The starting design is a 63-residue minibinder of three helices, set against the strands and nearby loops of bacterial large ribosomal subunit protein bL21. All structures here are computed, and each outcome is a prediction about binding rather than a measurement.

Target: MYAVVKTGGKEYKISKGDLVRVEKLEGKVGDQVTLSDVLMVSDEGQVQVGTPFLANTMITGEIVQEIKGKKVLTYKMKRRKNYRRFKGHRQTYTYLKVNDIQTGTME

Starting design: SPEEKRRIKDALLGRYIFLYESGRYDEAMELLDSALEAAQKSEMMYEVFKDMLAELNEWLDEN

Folding the sequences together gives this model.
Amino acid sequence: MYAVVKTGGKEYKISKGDLVRVEKLEGKVGDQVTLSDVLMVSDEGQVQVGTPFLANTMITGEIVQEIKGKKVLTYKMKRRKNYRRFKGHRQTYTYLKVNDIQTGTME
Amino acid sequence: SPEEKRRIKDALLGRYIFLYESGRYDEAMELLDSALEAAQKSEMMYEVFKDMLAELNEWLDEN
Repeated sequence: MYAVVKTGGKEYKISKGDLVRVEKLEGKVGDQVTLSDVLMVSDEGQVQVGTPFLANTMITGEIVQEIKGKKVLTYKMKRRKNYRRFKGHRQTYTYLKVNDIQTGTME
Repeated sequence: SPEEKRRIKDALLGRYIFLYESGRYDEAMELLDSALEAAQKSEMMYEVFKDMLAELNEWLDEN
């Protein structure tokens, strides 16, 4: 059984027990999170495709760790000119452990 | 063993930092992808991966 989930503008193919790197999710290390933008699920030859997202379908997982990326300069985030406020911001990614894929049609 | 885990962690961390400082960011991320795959197959590598990322984030904050 696997699903394709959309988060942070990207799509991920995941199965129960997978460890995946996704765009930053809200939360702290150890937090349980739910992703509901599930594009499709495939289970034992049964494929369900959302339009665009499947109803009553969600991914539950745990935030294992974050990784901070390289600094990027953000000079147009705010027009108020203050040199000390124009500093680097890091892109952050979340490593998520997939606990379960829950679907209403598989009840 | 704790010493085996630390040795593996230090090796991964050192390699990531080398690639990062060399501007080879795609290769640094590929290294993490390989470590991630290992972490899926081994509890030891899962713990190593978590510890390595935590320490890497501290290094990135300084650099």

Helices 2 and 3 form most of the interface. The binder's Leu36, Tyr46, Phe49, Leu53 and Leu56 cover a largely hydrophobic patch made of target Leu19, Val64, Ile67 and Tyr95. Binder Asp33 and Asp61 form salt bridges with target Arg21 and Lys68, respectively, while binder Tyr20 and Tyr25 rest against target Lys70. Each step makes one mutation in the parent sequence, meaning the best design so far, and is compared with it.

## Step 1: Leu53Lys

Leu53Lys, in helix 3, scores far below the parent sequence. The leucine lies against target Gln65, Ile67 and Tyr95, whereas the lysine variant cannot be placed reliably on the target. The likely cause is the cost of burying a charge in a mostly nonpolar site.

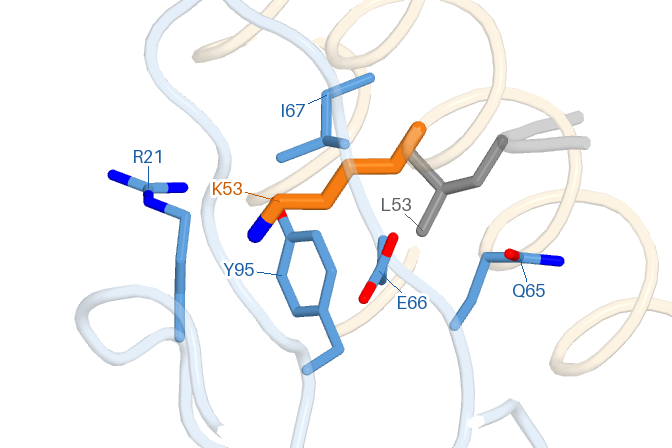
Leu53Lys overlaid on the earlier design's pose, with the old side chain in gray, the new one in orange, and target Arg21, Gln65, Glu66, Ile67 and Tyr95 in blue. The close-ups each come from a single predicted structure, whose polar contacts are dashed; the description keeps to bonds found in a majority of the models.

## Step 2: Lys50Val

Lys50Val ranks about level with the parent sequence, which is kept. In helix 3, the lysine leans on target Val64. The shorter valine only grazes Val64 and Gln65, and binder Tyr46 also loses its contact with Val64. Close packing on this target residue appears dispensable.

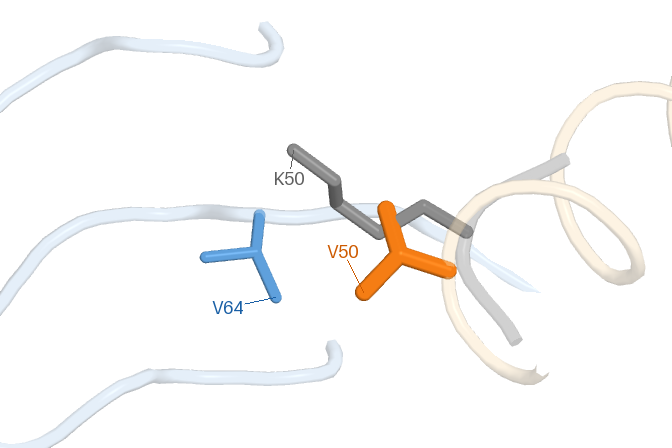
Lys50Val beside target Val64.

## Step 3: Asp33Pro

Asp33Pro is computed to be strongly unfavorable. The aspartate pairs with target Arg21, and with proline in its place no dependable binding arrangement emerges. Proline removes the charge and lacks the backbone NH that helix 2 needs for hydrogen bonding, so either effect may be responsible.

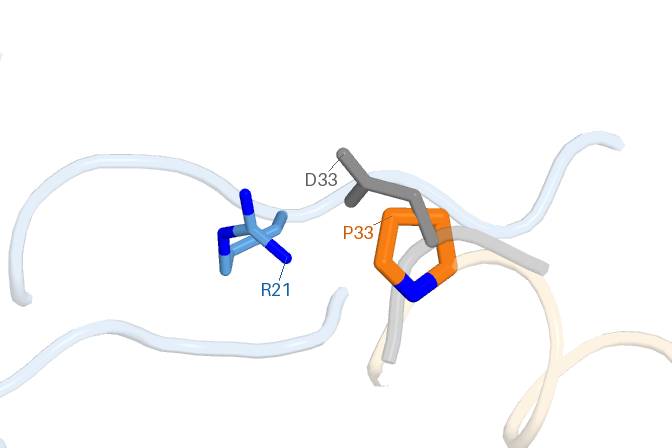
Asp33Pro superimposed on the earlier design's pose, near target Arg21.

## Step 4: Gln40Asn

With Gln40Asn, in helix 2, the design ranks higher and becomes the parent sequence. The glutamine contacts target Asp18 and Leu19 and hydrogen bonds to the Leu19 backbone. Asparagine, one methylene shorter, keeps both interactions with Leu19 and lets go of Asp18.

Elsewhere, binder Asn57 gains a hydrogen bond to target Gln65 and binder Leu60 meets target Ile67, while binder Tyr46 parts from target Val64. The shorter amide may let the binder settle slightly differently around the same backbone anchor.

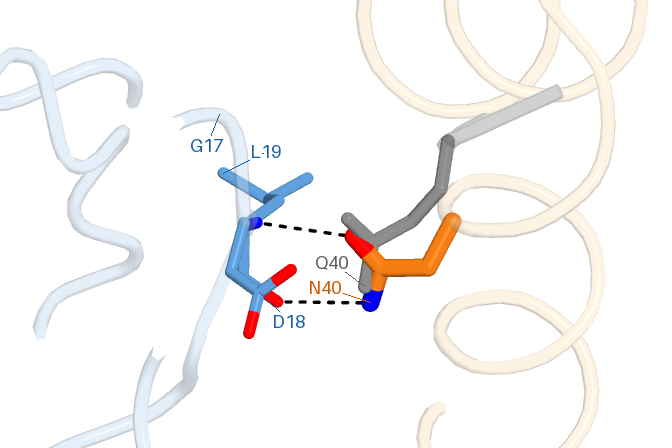
Gln40Asn with target Gly17, Asp18 and Leu19.

## Step 5: Asn57Asp

Asn57Asp scores above the parent sequence and is carried forward. Both residues, in helix 3, touch target Gln65 and hydrogen bond to it, and binder Leu60 loses its recent contact with target Ile67. These contacts do not explain the gain. A negative charge may suit a target surface that carries Lys68 and other basic residues.

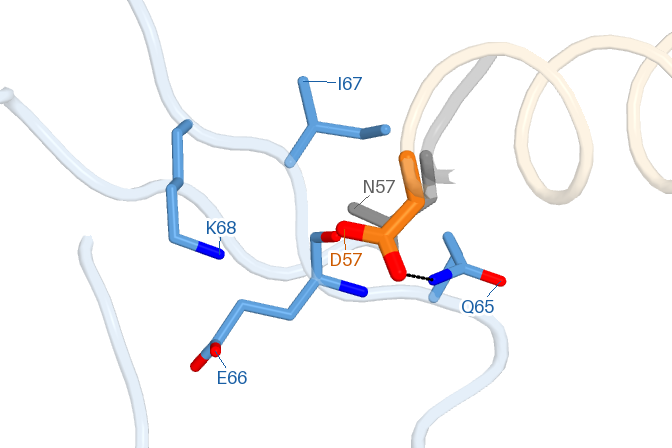
Asn57Asp alongside target Gln65, Glu66, Ile67 and Lys68.

## Step 6: Ala54Lys

Ala54Lys is computed to be roughly neutral and is not adopted. Alanine and lysine alike only brush target Gln65 from helix 3. The position seems to lie at the rim of the interface, where a long charged side chain can stay in solvent.

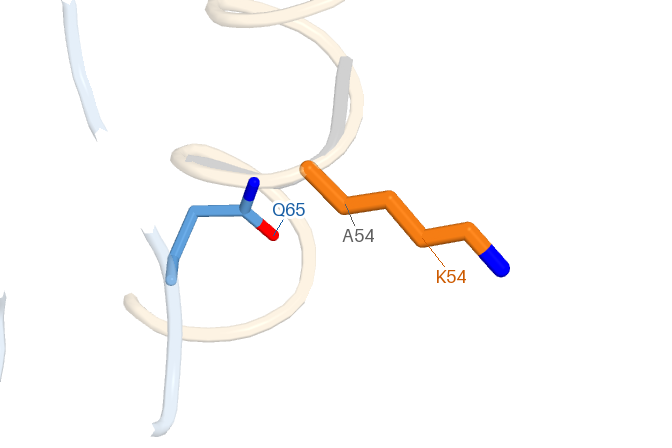
Ala54Lys near target Gln65.

## Step 7: Met29Glu

Met29Glu leaves the ranking essentially unchanged, so methionine stays. From helix 2 it lies against target Arg21 and Tyr93. Glutamate keeps the Arg21 contact and adds a salt bridge to it, but gives up Tyr93. Binder Leu60 also gains contact with target Lys68, and the backbone of binder Asn63 hydrogen bonds to target Arg90. A second acid may add little where binder Asp33 already pairs with the arginine.

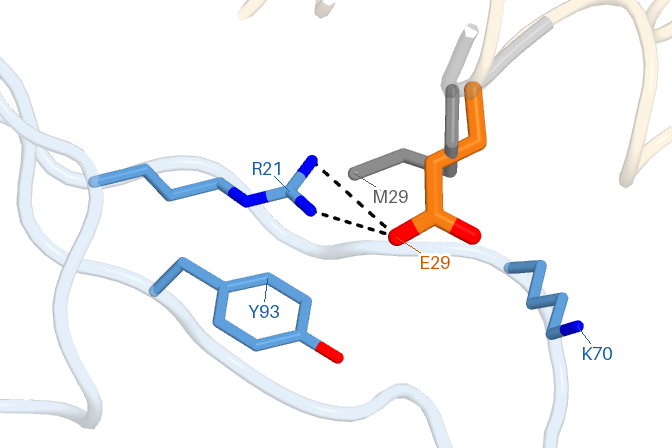
Met29Glu among target Arg21, Lys70 and Tyr93.

## Step 8: Tyr46Met

Tyr46Met scores on a par with the parent sequence and is set aside. The tyrosine, in helix 3, now contacts target Leu19 and Lys97, and methionine keeps only Leu19. Binder Lys50 comes close to the like charge of target Lys97, while the backbone of binder Asn63 gains a hydrogen bond to target Arg90. A flexible nonpolar side chain can apparently stand in for the ring.

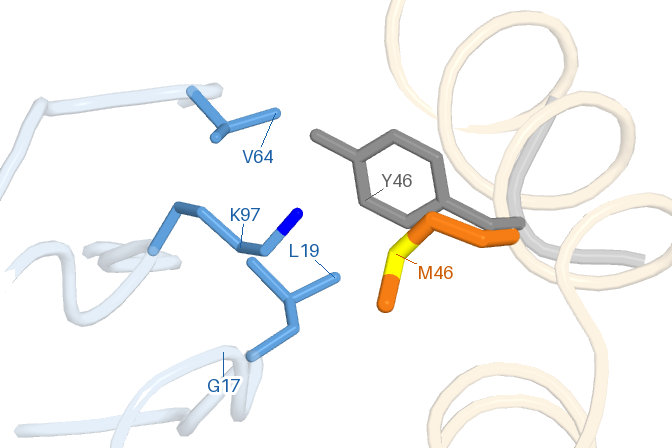
Tyr46Met with target Gly17, Leu19, Val64 and Lys97.

## Step 9: Asp61His

Asp61His makes no appreciable difference to the ranking, and aspartate is retained. Its salt bridge with target Lys68 gives way to a glancing contact from histidine. This ion pair, at the end of helix 3, probably contributes little, as is common when water competes for both partners.

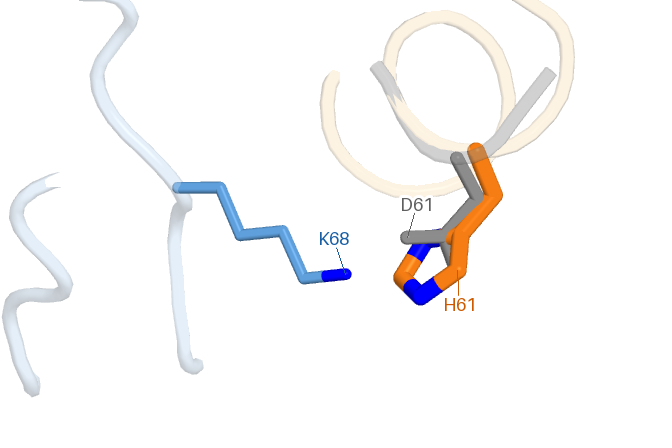
Asp61His next to target Lys68.

## Step 10: Asp33Glu

The Asp33Glu variant ranks alongside the parent sequence and does not replace it. Either acid forms the salt bridge with target Arg21. The long, flexible arginine presumably accommodates the extra methylene, and glutamate, unlike proline, sits comfortably in a helix.

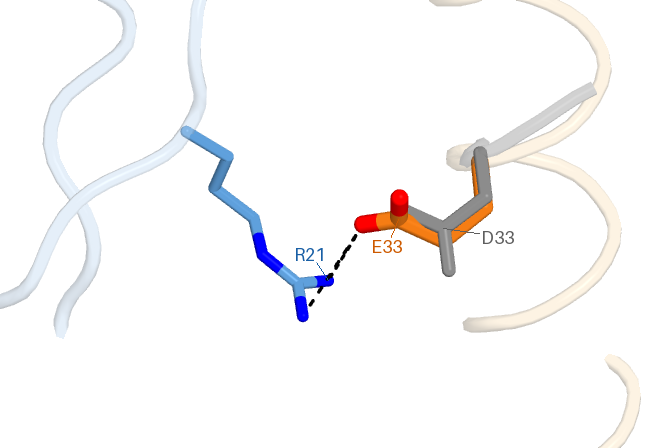
Asp33Glu and target Arg21.

## Step 11: Lys50Asn

Lys50Asn is computed to be unfavorable. The lysine's packing against target Val64 is replaced by faint contacts with Leu19 and Val64, although binder Leu36 gains contact with target Val20. Valine also loosened the Val64 contact and paid no penalty, so that loss is not a sufficient explanation. Asparagine's short polar side chain may suit this hydrophobic edge less well than valine or the aliphatic stem of lysine.

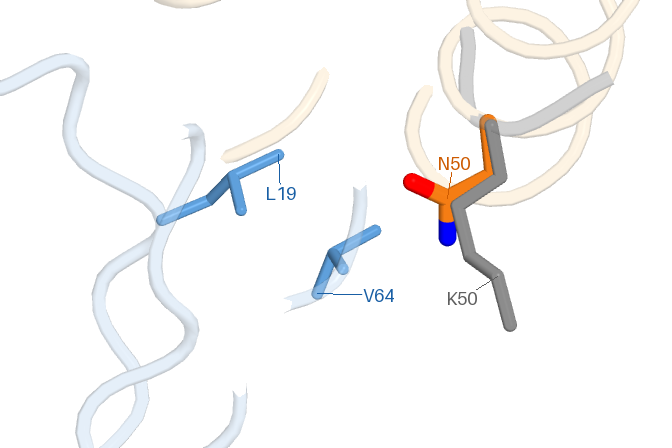
Lys50Asn near target Leu19 and Val64.

## Step 12: Leu60Trp

Leu60Trp, late in helix 3, ranks lower than the parent sequence. The leucine's backbone hydrogen bonds to target Arg90. Tryptophan loses that bond and lies against target Ile67, Lys68 and Lys71. Meanwhile binder Leu53 and Leu56 both come away from Ile67, and binder Asp61 loses its salt bridge with Lys68. The bulky ring seems to make its own contacts at its neighbors' expense.

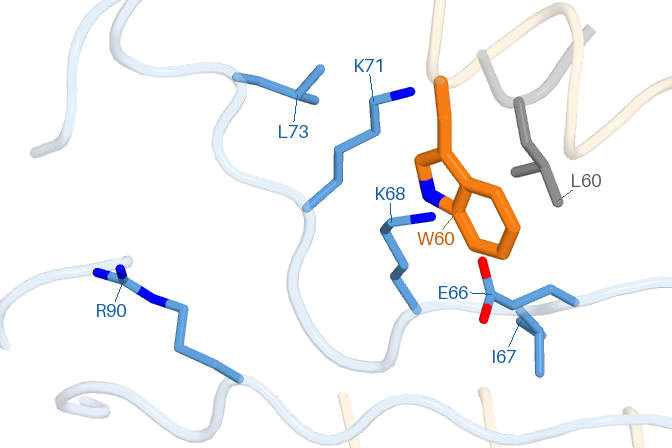
Leu60Trp with target residues including Ile67, Lys68, Lys71 and Arg90.

## Step 13: Leu36Ile

Leu36Ile is computed to be favorable and joins the parent sequence. Both isomers reach from helix 2 to target Leu19 and Tyr95, so no new partner accounts for the difference. Isoleucine branches closer to the backbone and may fit the same hydrophobic surface more snugly.

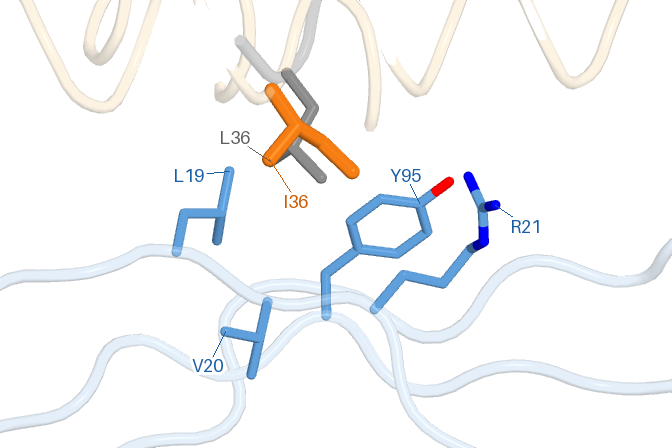
Leu36Ile with target Leu19, Val20, Arg21 and Tyr95.

## Step 14: Leu60Glu

With Leu60Glu, the design scores below the parent sequence. The leucine now contacts target Lys68 as well as hydrogen bonding through its backbone to target Arg90. Glutamate keeps both interactions, adds contact with target Ile67 and hydrogen bonds to the Lys68 backbone. The added contacts do not explain the drop, though stripping water from a carboxylate may cost more than they return.

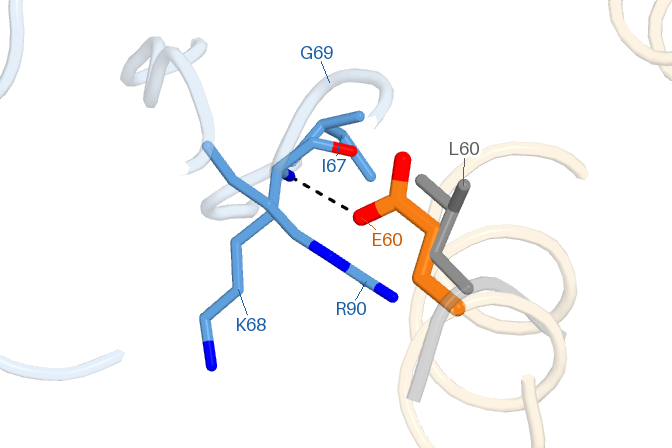
Leu60Glu beside target Ile67, Lys68, Gly69 and Arg90.

## Step 15: Glu4Ala

Glu4Ala scores about the same as the parent sequence and is not taken up. Neither residue makes a consistent contact with the target from this spot in helix 1, which fits the lack of effect.

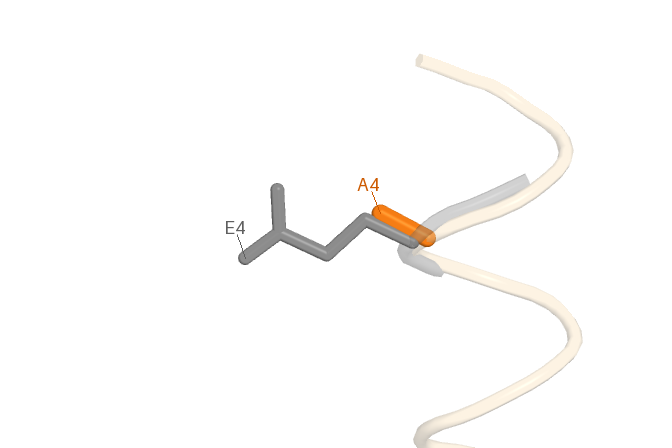
Glu4Ala, with no target residue close enough to be drawn.

## Step 16: Ala54Ser

For Ala54Ser the computed effect is negligible, and alanine remains. Serine, like alanine, only skims target Gln65. Together with the lysine result, this suggests that the position is insensitive to both size and polarity.

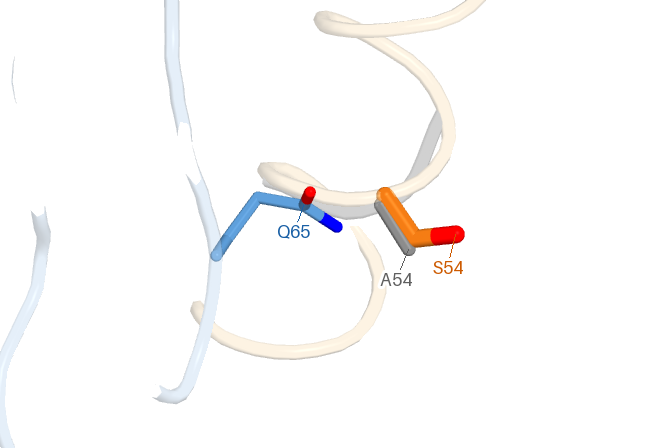
Ala54Ser near target Gln65.

## Step 17: Tyr46Asp

Tyr46Asp ranks far lower than the parent sequence. The tyrosine rests on target Leu19 and Lys97, but the aspartate variant yields no trustworthy model of the complex. Since methionine was tolerated, loss of the ring is unlikely to be the cause. More probably, a short charged side chain cannot cover Leu19, even with a lysine nearby as a possible partner.

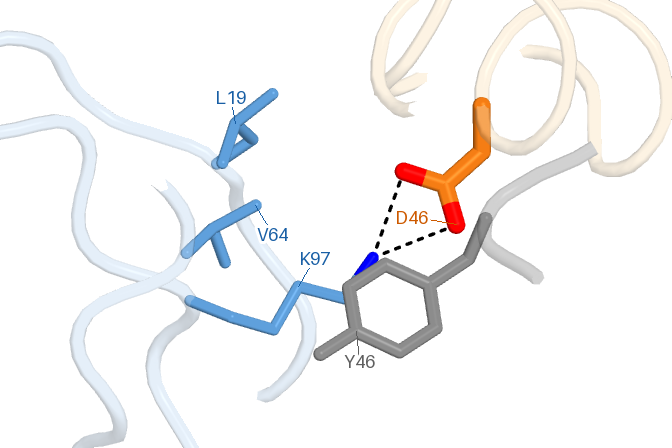
Tyr46Asp with target Leu19, Val64 and Lys97.

## The final design and what the target favors

The best design carries Leu36Ile/Gln40Asn/Asn57Asp and ranks far higher than the start, with a confidently predicted interface.

Final design: SPEEKRRIKDALLGRYIFLYESGRYDEAMELLDSAIEAANKSEMMYEVFKDMLAELDEWLDEN

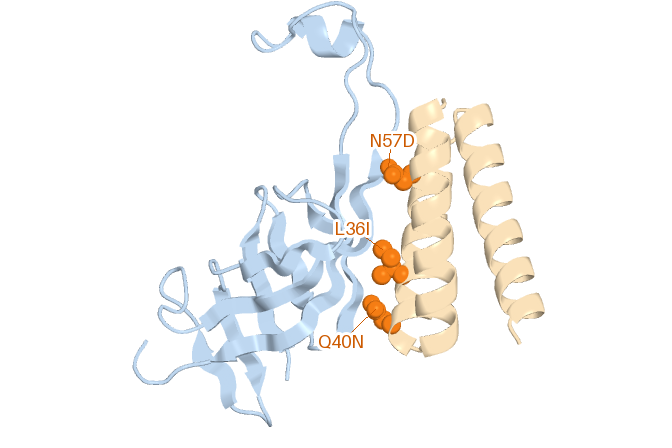
The whole final complex, with the target in pale blue, the binder in pale orange, and the side chains changed by Leu36Ile/Gln40Asn/Asn57Asp as orange spheres.

The predictions favor a hydrophobic face over target Leu19, Ile67 and Tyr95, supplied by binder positions 36, 46, 49, 53 and 56. Isoleucine is preferred to leucine at 36, tyrosine or methionine serves at 46, and leucine suits 53. Phe49 and Leu56 belong to this face in the model but were never varied.

Around that core, the predictions favor asparagine at binder position 40, bonded to the backbone of target Leu19, and aspartate at 57, beside target Gln65. Either acid serves at 33, opposite target Arg21. Binder positions 4, 29, 54 and 61 tolerate the mutations tried, without gain.

The changes predicted to harm binding most are a charge in the hydrophobic face, as with lysine at 53 or aspartate at 46, and proline at 33 within helix 2. Position 50 fares better with lysine or valine than with asparagine, and position 60 fares better with leucine than with tryptophan or glutamate, even though both replacements make new contacts.